The target is a bacterial glycerol-3-phosphate cytidyltransferase: MKKYRVGYTTGVFDMFHVGHLNILRKAKEQCDYLIVGVSTDELVREYKNKTPIIPFEERSEIVRSIDCVDKVIPQVNRDKYEAWKELKFDVMFVGDDWKGKPLFMKVEDDFRKVGVEVVYFPYTKDTSSTILREKLSVL

The starting binder is a 116-residue nanobody: EVKLVESGGGLVQPGGSLRLSCAASGSISNFYVMGWYRQTPGKQRDLVADIFISGYTDYGDSVKGRFTISRDNTKNTVYLQMNSLKPEDTAVYYCYGLTLDMEDYWGQGTQVTVSS

Here is the predicted structure of the unmutated complex.
């Protein structure tokens, strides 16, 4: 038995690379069942005003093929509490660039009330899809 | 101890309907998710549909809009209503359950054949 039964994490996972894989592996080390929410193209357009390079269906298929991922669902909005009501996870894994920000302090408070822990992972922007897009744009 | 027993498979014509049932012999309240997978010879099992303890449902792309999963806690049973059946739906259908203790269980499977 690992520390948590059901874990949840979200991301765009555009142009999947080893940084994505490492985050998923670290999450799975802490939970018996890992659910990954993959952002839909529509969601990313709404809050980032950009379209992912790889379509949602293909990004989901790639993530579903990773052996440490137990379930992939579409992430259609950013409401973390609603996701919990649907999935009843015990832990949410988040990149540490969100730690201490007011939005996520609210998320931590709401989840504490229902016994859900928020765990932050080290994350650097150096391996992000943003960096890959920049490299592609100067080719 | 938990056993999952499928019923309702069989032969049906294209465009027809079938209703699969999976009865759990243990307490159904112990399942975090229950559902159905299907397998054709030489291929891996594919998700058809599942239903979480909360009532949240997920469907394989090829069955969306045609199949409906539901559960009846009073009968410890999960159902799969299959409408508008196609020859491509021919497979062995397996009931699946994952408990709150993260133990998985599989039924023995029931054959569904869609053929004229």
């Amino acid at each position: 038995m690992k520390k948590y039964r059901v874990g949840y994490t979200t991301g765009v996972f555009d142009m999947f690379h080893v940084g994505h894989l490492n985050i998923l592996r670290k999450a799975k080390e802490q939970c018996d069942y890992l659910i990954v929410g993959v952002s839909t193209d529509e969601l990313v357009r709404e809050y980032k005003n950009k379209t992912p390079i790889i379509p949602f269906e293909e990004r989901s298929e790639i993530v579903r093929s990773i052996d440490c991922v137990d379930k992939v669902i579409p992430q259609v909005n950013r409401d973390k509490y609603e996701a919990w009501k649907e999935l009843k996870f015990d832990v949410m894994f988040v990149g540490d660039d969100w730690k201490g920000k007011p939005l996520f302090m609210k998320v931590e408070d709401d989840f504490r009330k229902v016994g859900v822990e928020v765990v932050y992972f080290p994350y650097t922007k150096d391996t992000s899809s943003t960096i890959l897009r920049e490299k592609l744009s100067v080719l | 101890e938990v056993k999952l027993v499928e019923s309702g498979g069989g032969l049906v014509q294209p465009g027809g309907s079938l209703r699969l049932s999976c009865a759990a012999s243990g307490s159904i309240s112990n399942f975090y998710v229950m559902g159905w997978y299907r397998q054709t010879p030489g291929k891996q099992r594919d998700l058809v549909a599942d239903i979480f303890i909360s009532g949240y449902t997920d469907y394989g792309d090829s069955v969306k809009g045609r199949f409906t999963i539901s559960r009846d806690n009073t009968k410890n049973t999960v159902y799969l209503q299959m409408n508008s059946l196609k020859p491509e739906d021919t497979a062995v259908y397996y009931c699946y359950g994952l408990t709150l203790d993260m133990e998985d269980y599989w039924g023995q499977g029931t054959q569904v054949t869609v053929s004229s």

The site combines target strand residues Val6, Tyr33, Ile35, Lys71 and Ile73 with a helix end at Glu86 and Leu87, bordered by loop residues Arg5, Asp32 and Lys88. The nanobody, numbered sequentially rather than by an antibody scheme, sets Tyr32 of CDR1 against target Val6 and Tyr33. CDR2 reaches from Lys71 to the helix, and CDR3 covers the Arg5 edge. All structures here are computed, and all effects on binding are predicted from them rather than measured.

The first mutant is Ser54Gly, in CDR2, and its predicted effect on binding is favorable. The serine hydrogen-bonds to the backbone of target Glu86 and rests against Glu86 and Lys88, whereas glycine only grazes this stretch. In exchange, binder Ile53 meets target Lys88, and binder Tyr56 forms a main-chain hydrogen bond with Glu86. A smaller, more flexible residue may let its neighbors settle against the helix. Gly54 is carried forward.

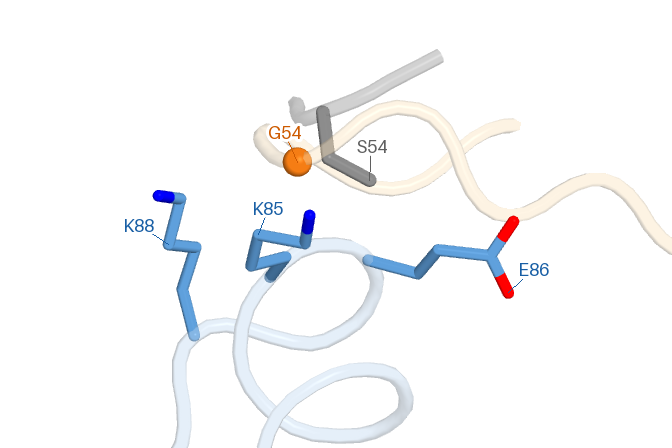
Ser54Gly, with the old side chain in gray, the new residue in orange, and target Lys85, Glu86 and Lys88 in blue. These views use one predicted model apiece and draw its polar contacts as dashes; only those that persist from model to model count as bonds in the text.

With Leu100Lys, in CDR3, the modelled affinity exceeds that of the running best. The backbone hydrogen bond from position 100 to target Arg5 disappears, as does the salt bridge from binder Asp101 to that arginine, and the lysine only brushes target Arg5 and Lys88. These contacts do not explain the gain. Lys100 joins Gly54 in the running best.

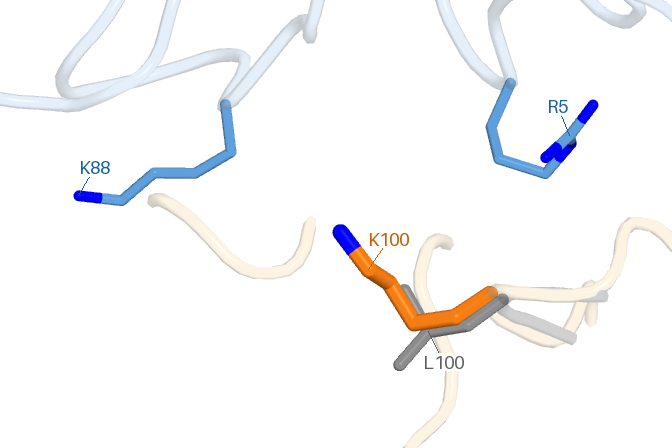
Leu100Lys beside target Arg5 and Lys88.

The Met102Leu mutant, also in CDR3, is predicted to bind worse. Both side chains lie against target Asp32 and Tyr33, and binder Asp101 even regains its salt bridge to Arg5. Flexible methionine may fit this surface better than branched leucine, though the contacts alone do not show it. Met102 stays.

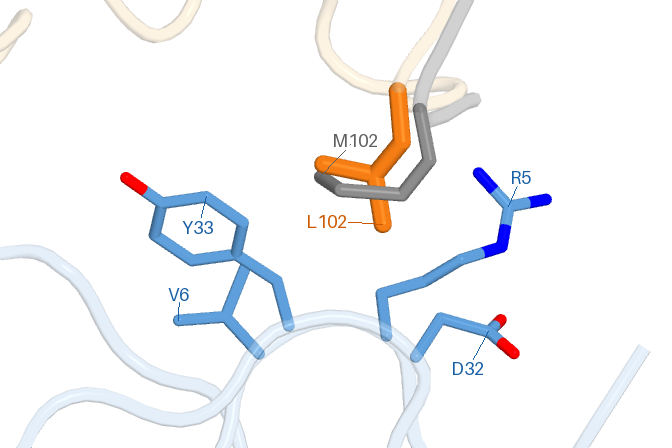
Met102Leu with target Arg5, Val6, Asp32 and Tyr33.

For Tyr56Val, in CDR2, the computed verdict is strongly unfavorable. Tyrosine spans target Ile73, Glu86 and Leu87, while valine loses Ile73 and the main-chain bond to Glu86. Binder Ile53 also leaves target Lys88, and new contacts from binder Phe52 and Lys100 do not compensate. Valine is probably too short to bridge strand and helix, and Tyr56 is retained.

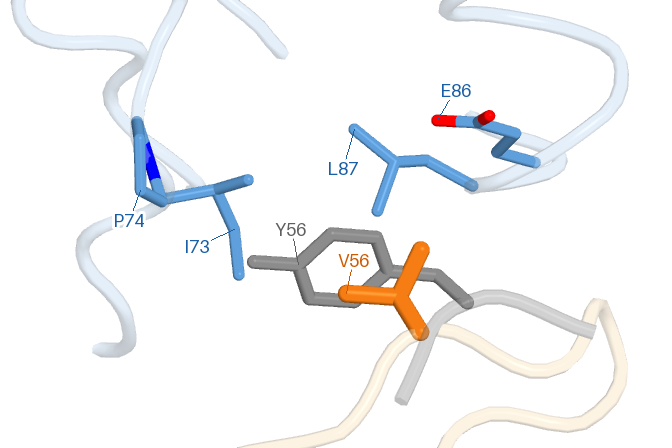
Tyr56Val with target Ile73, Pro74, Glu86 and Leu87.

Asp58Asn, further along CDR2, sharply reduces predicted engagement relative to the running best. Asparagine still touches target Lys71 but cannot form the aspartate's salt bridge. Elsewhere, binder Phe52 gains target Ile35, and binder Tyr32 loses its packing against Leu87. Since amide and acid are nearly the same size, the missing charge is the likely cause. Asp58 stays.

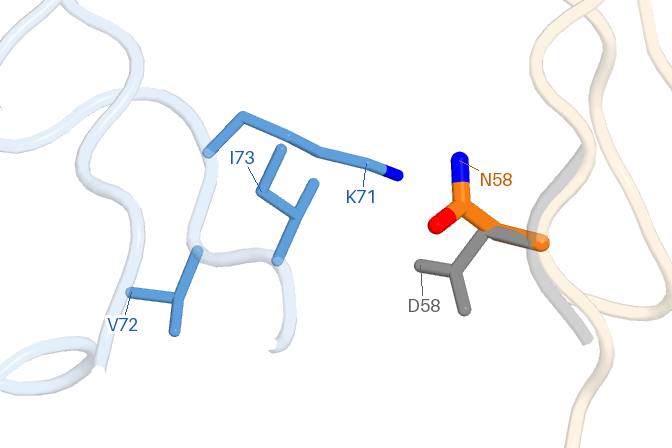
Asp58Asn near target Lys71, Val72 and Ile73.

For Tyr56Phe, the binding prediction is neutral. Phenylalanine covers target Ile73, Glu86 and Leu87 as tyrosine does, although the main-chain bond to Glu86 goes and binder Phe52 picks up target Tyr33. The ring therefore seems to do the work, with the hydroxyl adding little. The running best keeps its tyrosine.

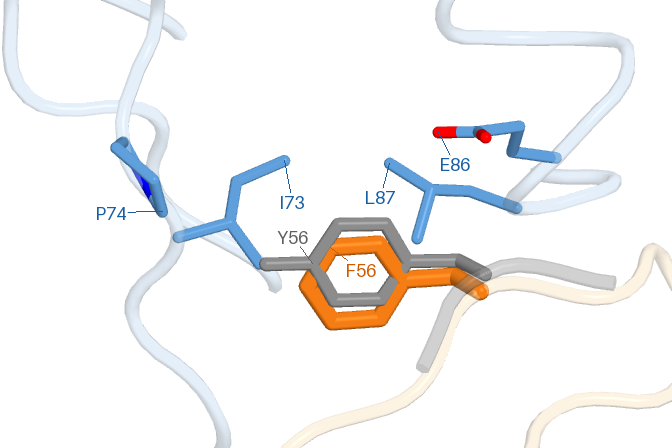
Tyr56Phe with target Ile73, Pro74, Glu86 and Leu87.

The expected affinity of Thr57Lys roughly equals that of the running best. Neither residue makes a lasting contact with the target, so this CDR2 side chain presumably points away from the interface, where extra length and charge matter little. The substitution is not adopted.

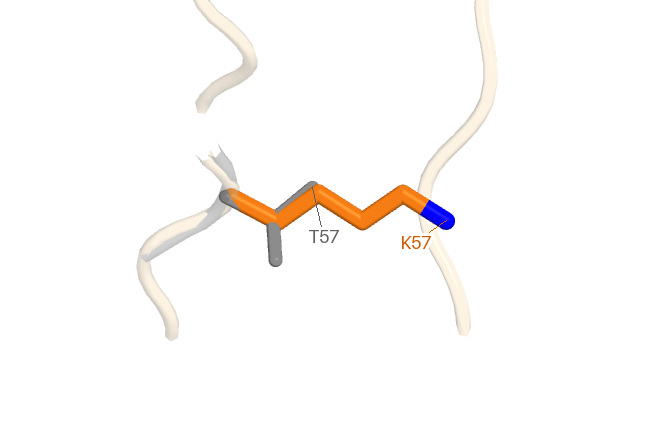
Thr57Lys, with no target residue near enough to draw.

The Tyr32His mutant, in CDR1, binds far worse in the model. Histidine keeps the hydrogen bond to the backbone of target Leu87 and the contact with Val6, but trades packing against Tyr33 and Leu87 for Lys88. New contacts from binder Phe52 and Gly54 do not rescue it. The smaller, more polar ring probably covers this hydrophobic patch poorly, and Tyr32 stays.

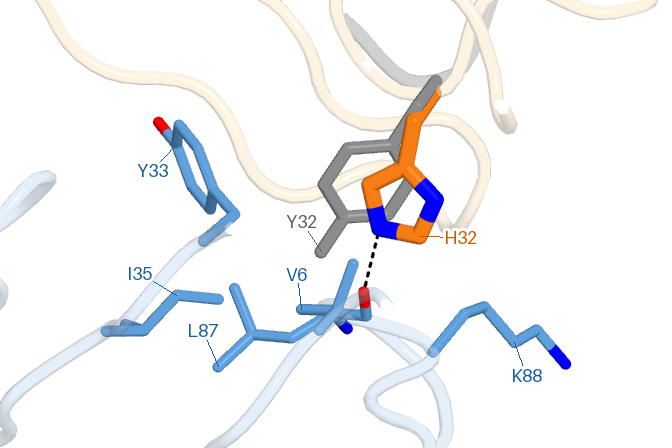
Tyr32His among target Val6, Tyr33, Ile35, Leu87 and Lys88.

With Tyr32Trp, the predicted verdict is unfavorable. Tryptophan keeps target Val6, Tyr33 and the bond to the Leu87 backbone, but lies against Ile35 in place of Leu87. Binder Lys100 gains contacts with target Val6 and Lys88, while binder Tyr56 loses its main-chain bond to Glu86. Taken with histidine, this suggests a space best matched to tyrosine, which is kept.

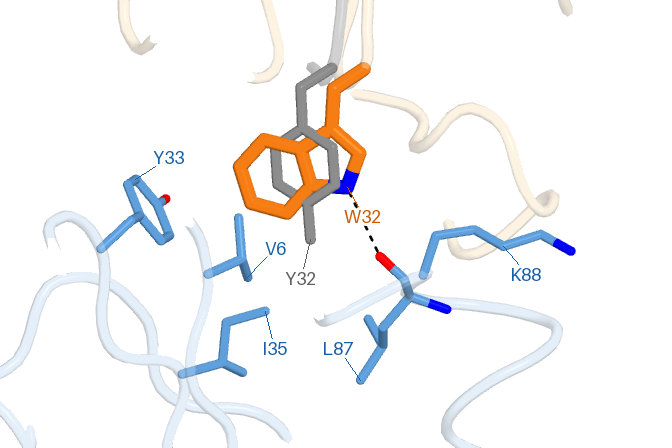
Tyr32Trp among target Val6, Tyr33, Ile35, Leu87 and Lys88.

Asp50Tyr, in CDR2, leaves the computed affinity far behind that of the running best. The salt bridge to target Lys71 is gone, and the nanobody docks differently, with the tyrosine against target Leu103. Lost charge, added bulk or both could dislodge the original pose. Asp50 is retained.

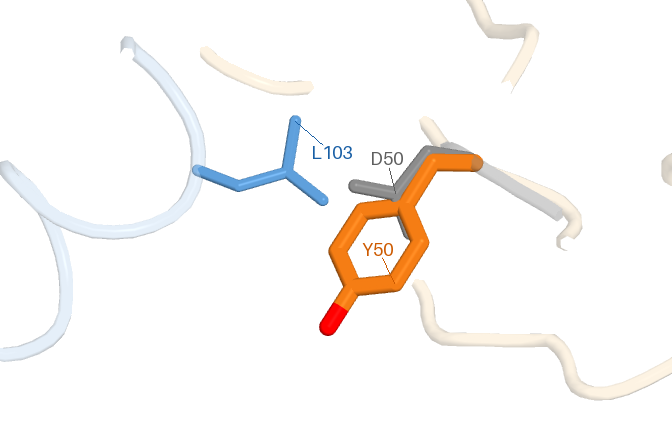
Asp50Tyr with target Leu103, the previous binder superimposed on the new pose.

The Lys100His mutant is expected to bind worse. Lysine skims target Arg5 and Lys88, and histidine skims only Arg5. Such faint contacts offer no clear reason why the predictions prefer lysine to both histidine and leucine. Lys100 stays.

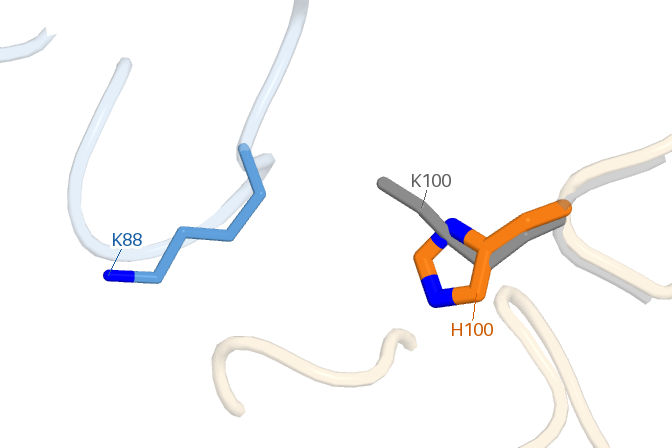
Lys100His beside target Lys88.

Tyr56Leu reduces modelled engagement relative to the running best. Leucine still reaches target Ile73, Glu86 and Leu87 but lacks the main-chain bond to Glu86. Phenylalanine loses that bond at no evident cost, so the likelier deficit is the flat aromatic face, which valine also lacks. Tyr56 stays.

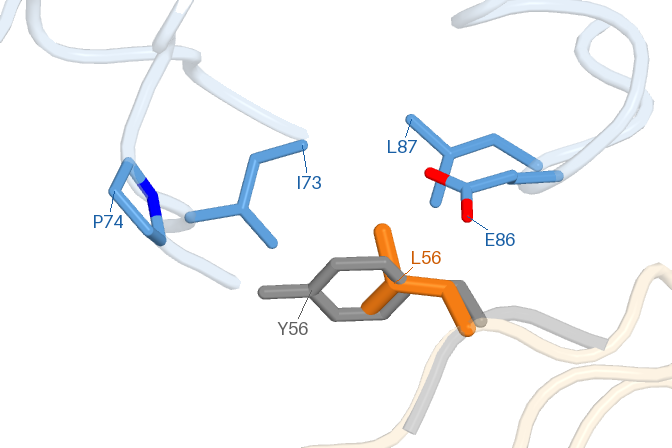
Tyr56Leu with target Ile73, Pro74, Glu86 and Leu87.

For Gly54Tyr, the binding prediction is strongly unfavorable. Glycine sits lightly against target Lys85, Glu86 and Lys88, but the tyrosine mutant cannot be placed reliably, so its contacts are unknown. The order of glycine, serine and then tyrosine would fit a turn that needs flexibility or has little room. Gly54 is kept.

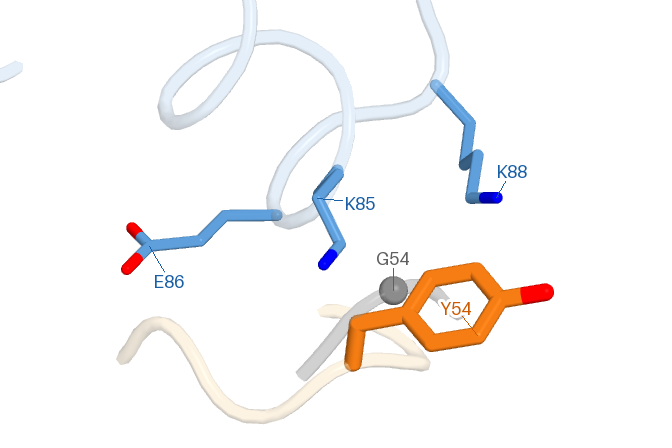
Gly54Tyr with target Lys85, Glu86 and Lys88.

The predicted affinity of Asp50Ser trails that of the running best by a wide margin. Serine loses the salt bridge to target Lys71 and finds no stable partner. The pose shifts, binder Tyr32 loses its packing against target Leu87, and binder Tyr56 loses its bond to Glu86. Since small and large neutral replacements both move the nanobody, the carboxylate probably anchors it. Asp50 stays.

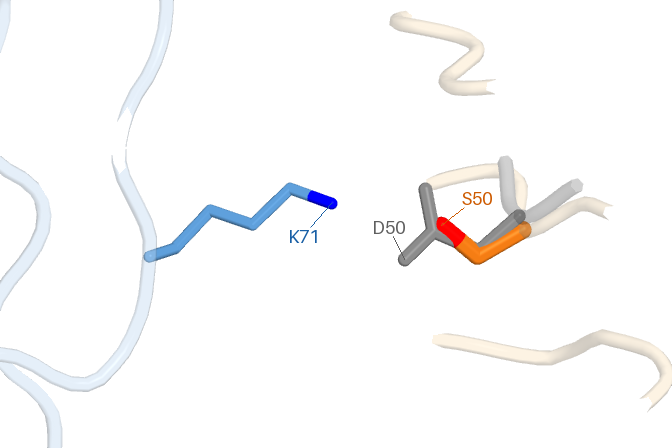
Asp50Ser beside target Lys71.

The Asp58Trp mutant is computed to bind worse. Tryptophan leans on target Lys71 without the aspartate's salt bridge, which again points to charge. Its broad ring may recover some packing along the lysine, perhaps explaining why it costs less than asparagine. Asp58 is retained.

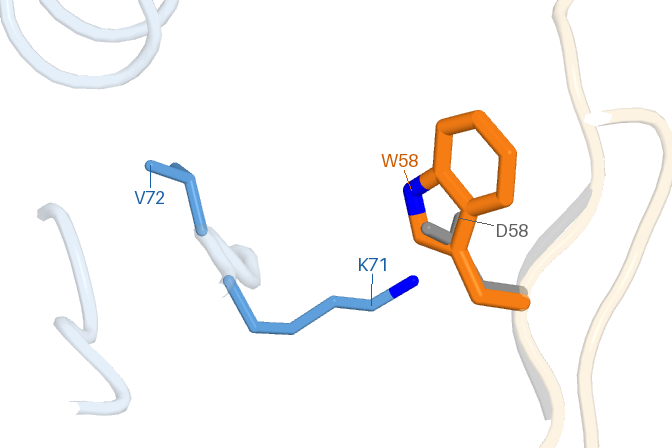
Asp58Trp near target Lys71 and Val72.

The best design overall carries Ser54Gly and Leu100Lys, has a confidently modelled interface, and is predicted to bind far better than the start: EVKLVESGGGLVQPGGSLRLSCAASGSISNFYVMGWYRQTPGKQRDLVADIFIGGYTDYGDSVKGRFTISRDNTKNTVYLQMNSLKPEDTAVYYCYGLTKDMEDYWGQGTQVTVSS

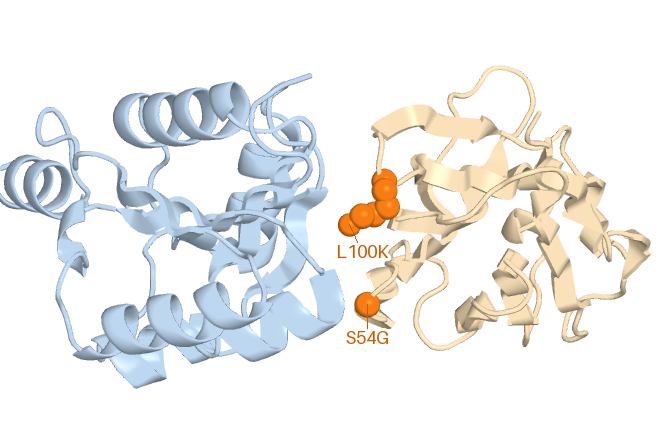
The final complex, with the target in pale blue, the binder in pale orange, and the Ser54Gly and Leu100Lys substitutions as orange spheres.

Against this target, the predictions favor a binder that pairs Asp50 and Asp58 with target Lys71 and covers the adjoining hydrophobic surface with aromatic rings. They prefer tyrosine at binder position 32, over target Val6, Tyr33 and Leu87, and either tyrosine or phenylalanine at 56, between target Ile73 and the helix. Glycine does best at binder position 54, as do lysine at 100 and methionine at 102, the latter two for reasons the contacts leave unclear. Binder Phe52, Ile53 and Leu98 supply further hydrophobic packing but are untested, while position 57 tolerates lysine. The changes to avoid, according to the predictions, are neutralizing either aspartate, resizing the ring at 32, making 56 aliphatic and adding bulk at 54.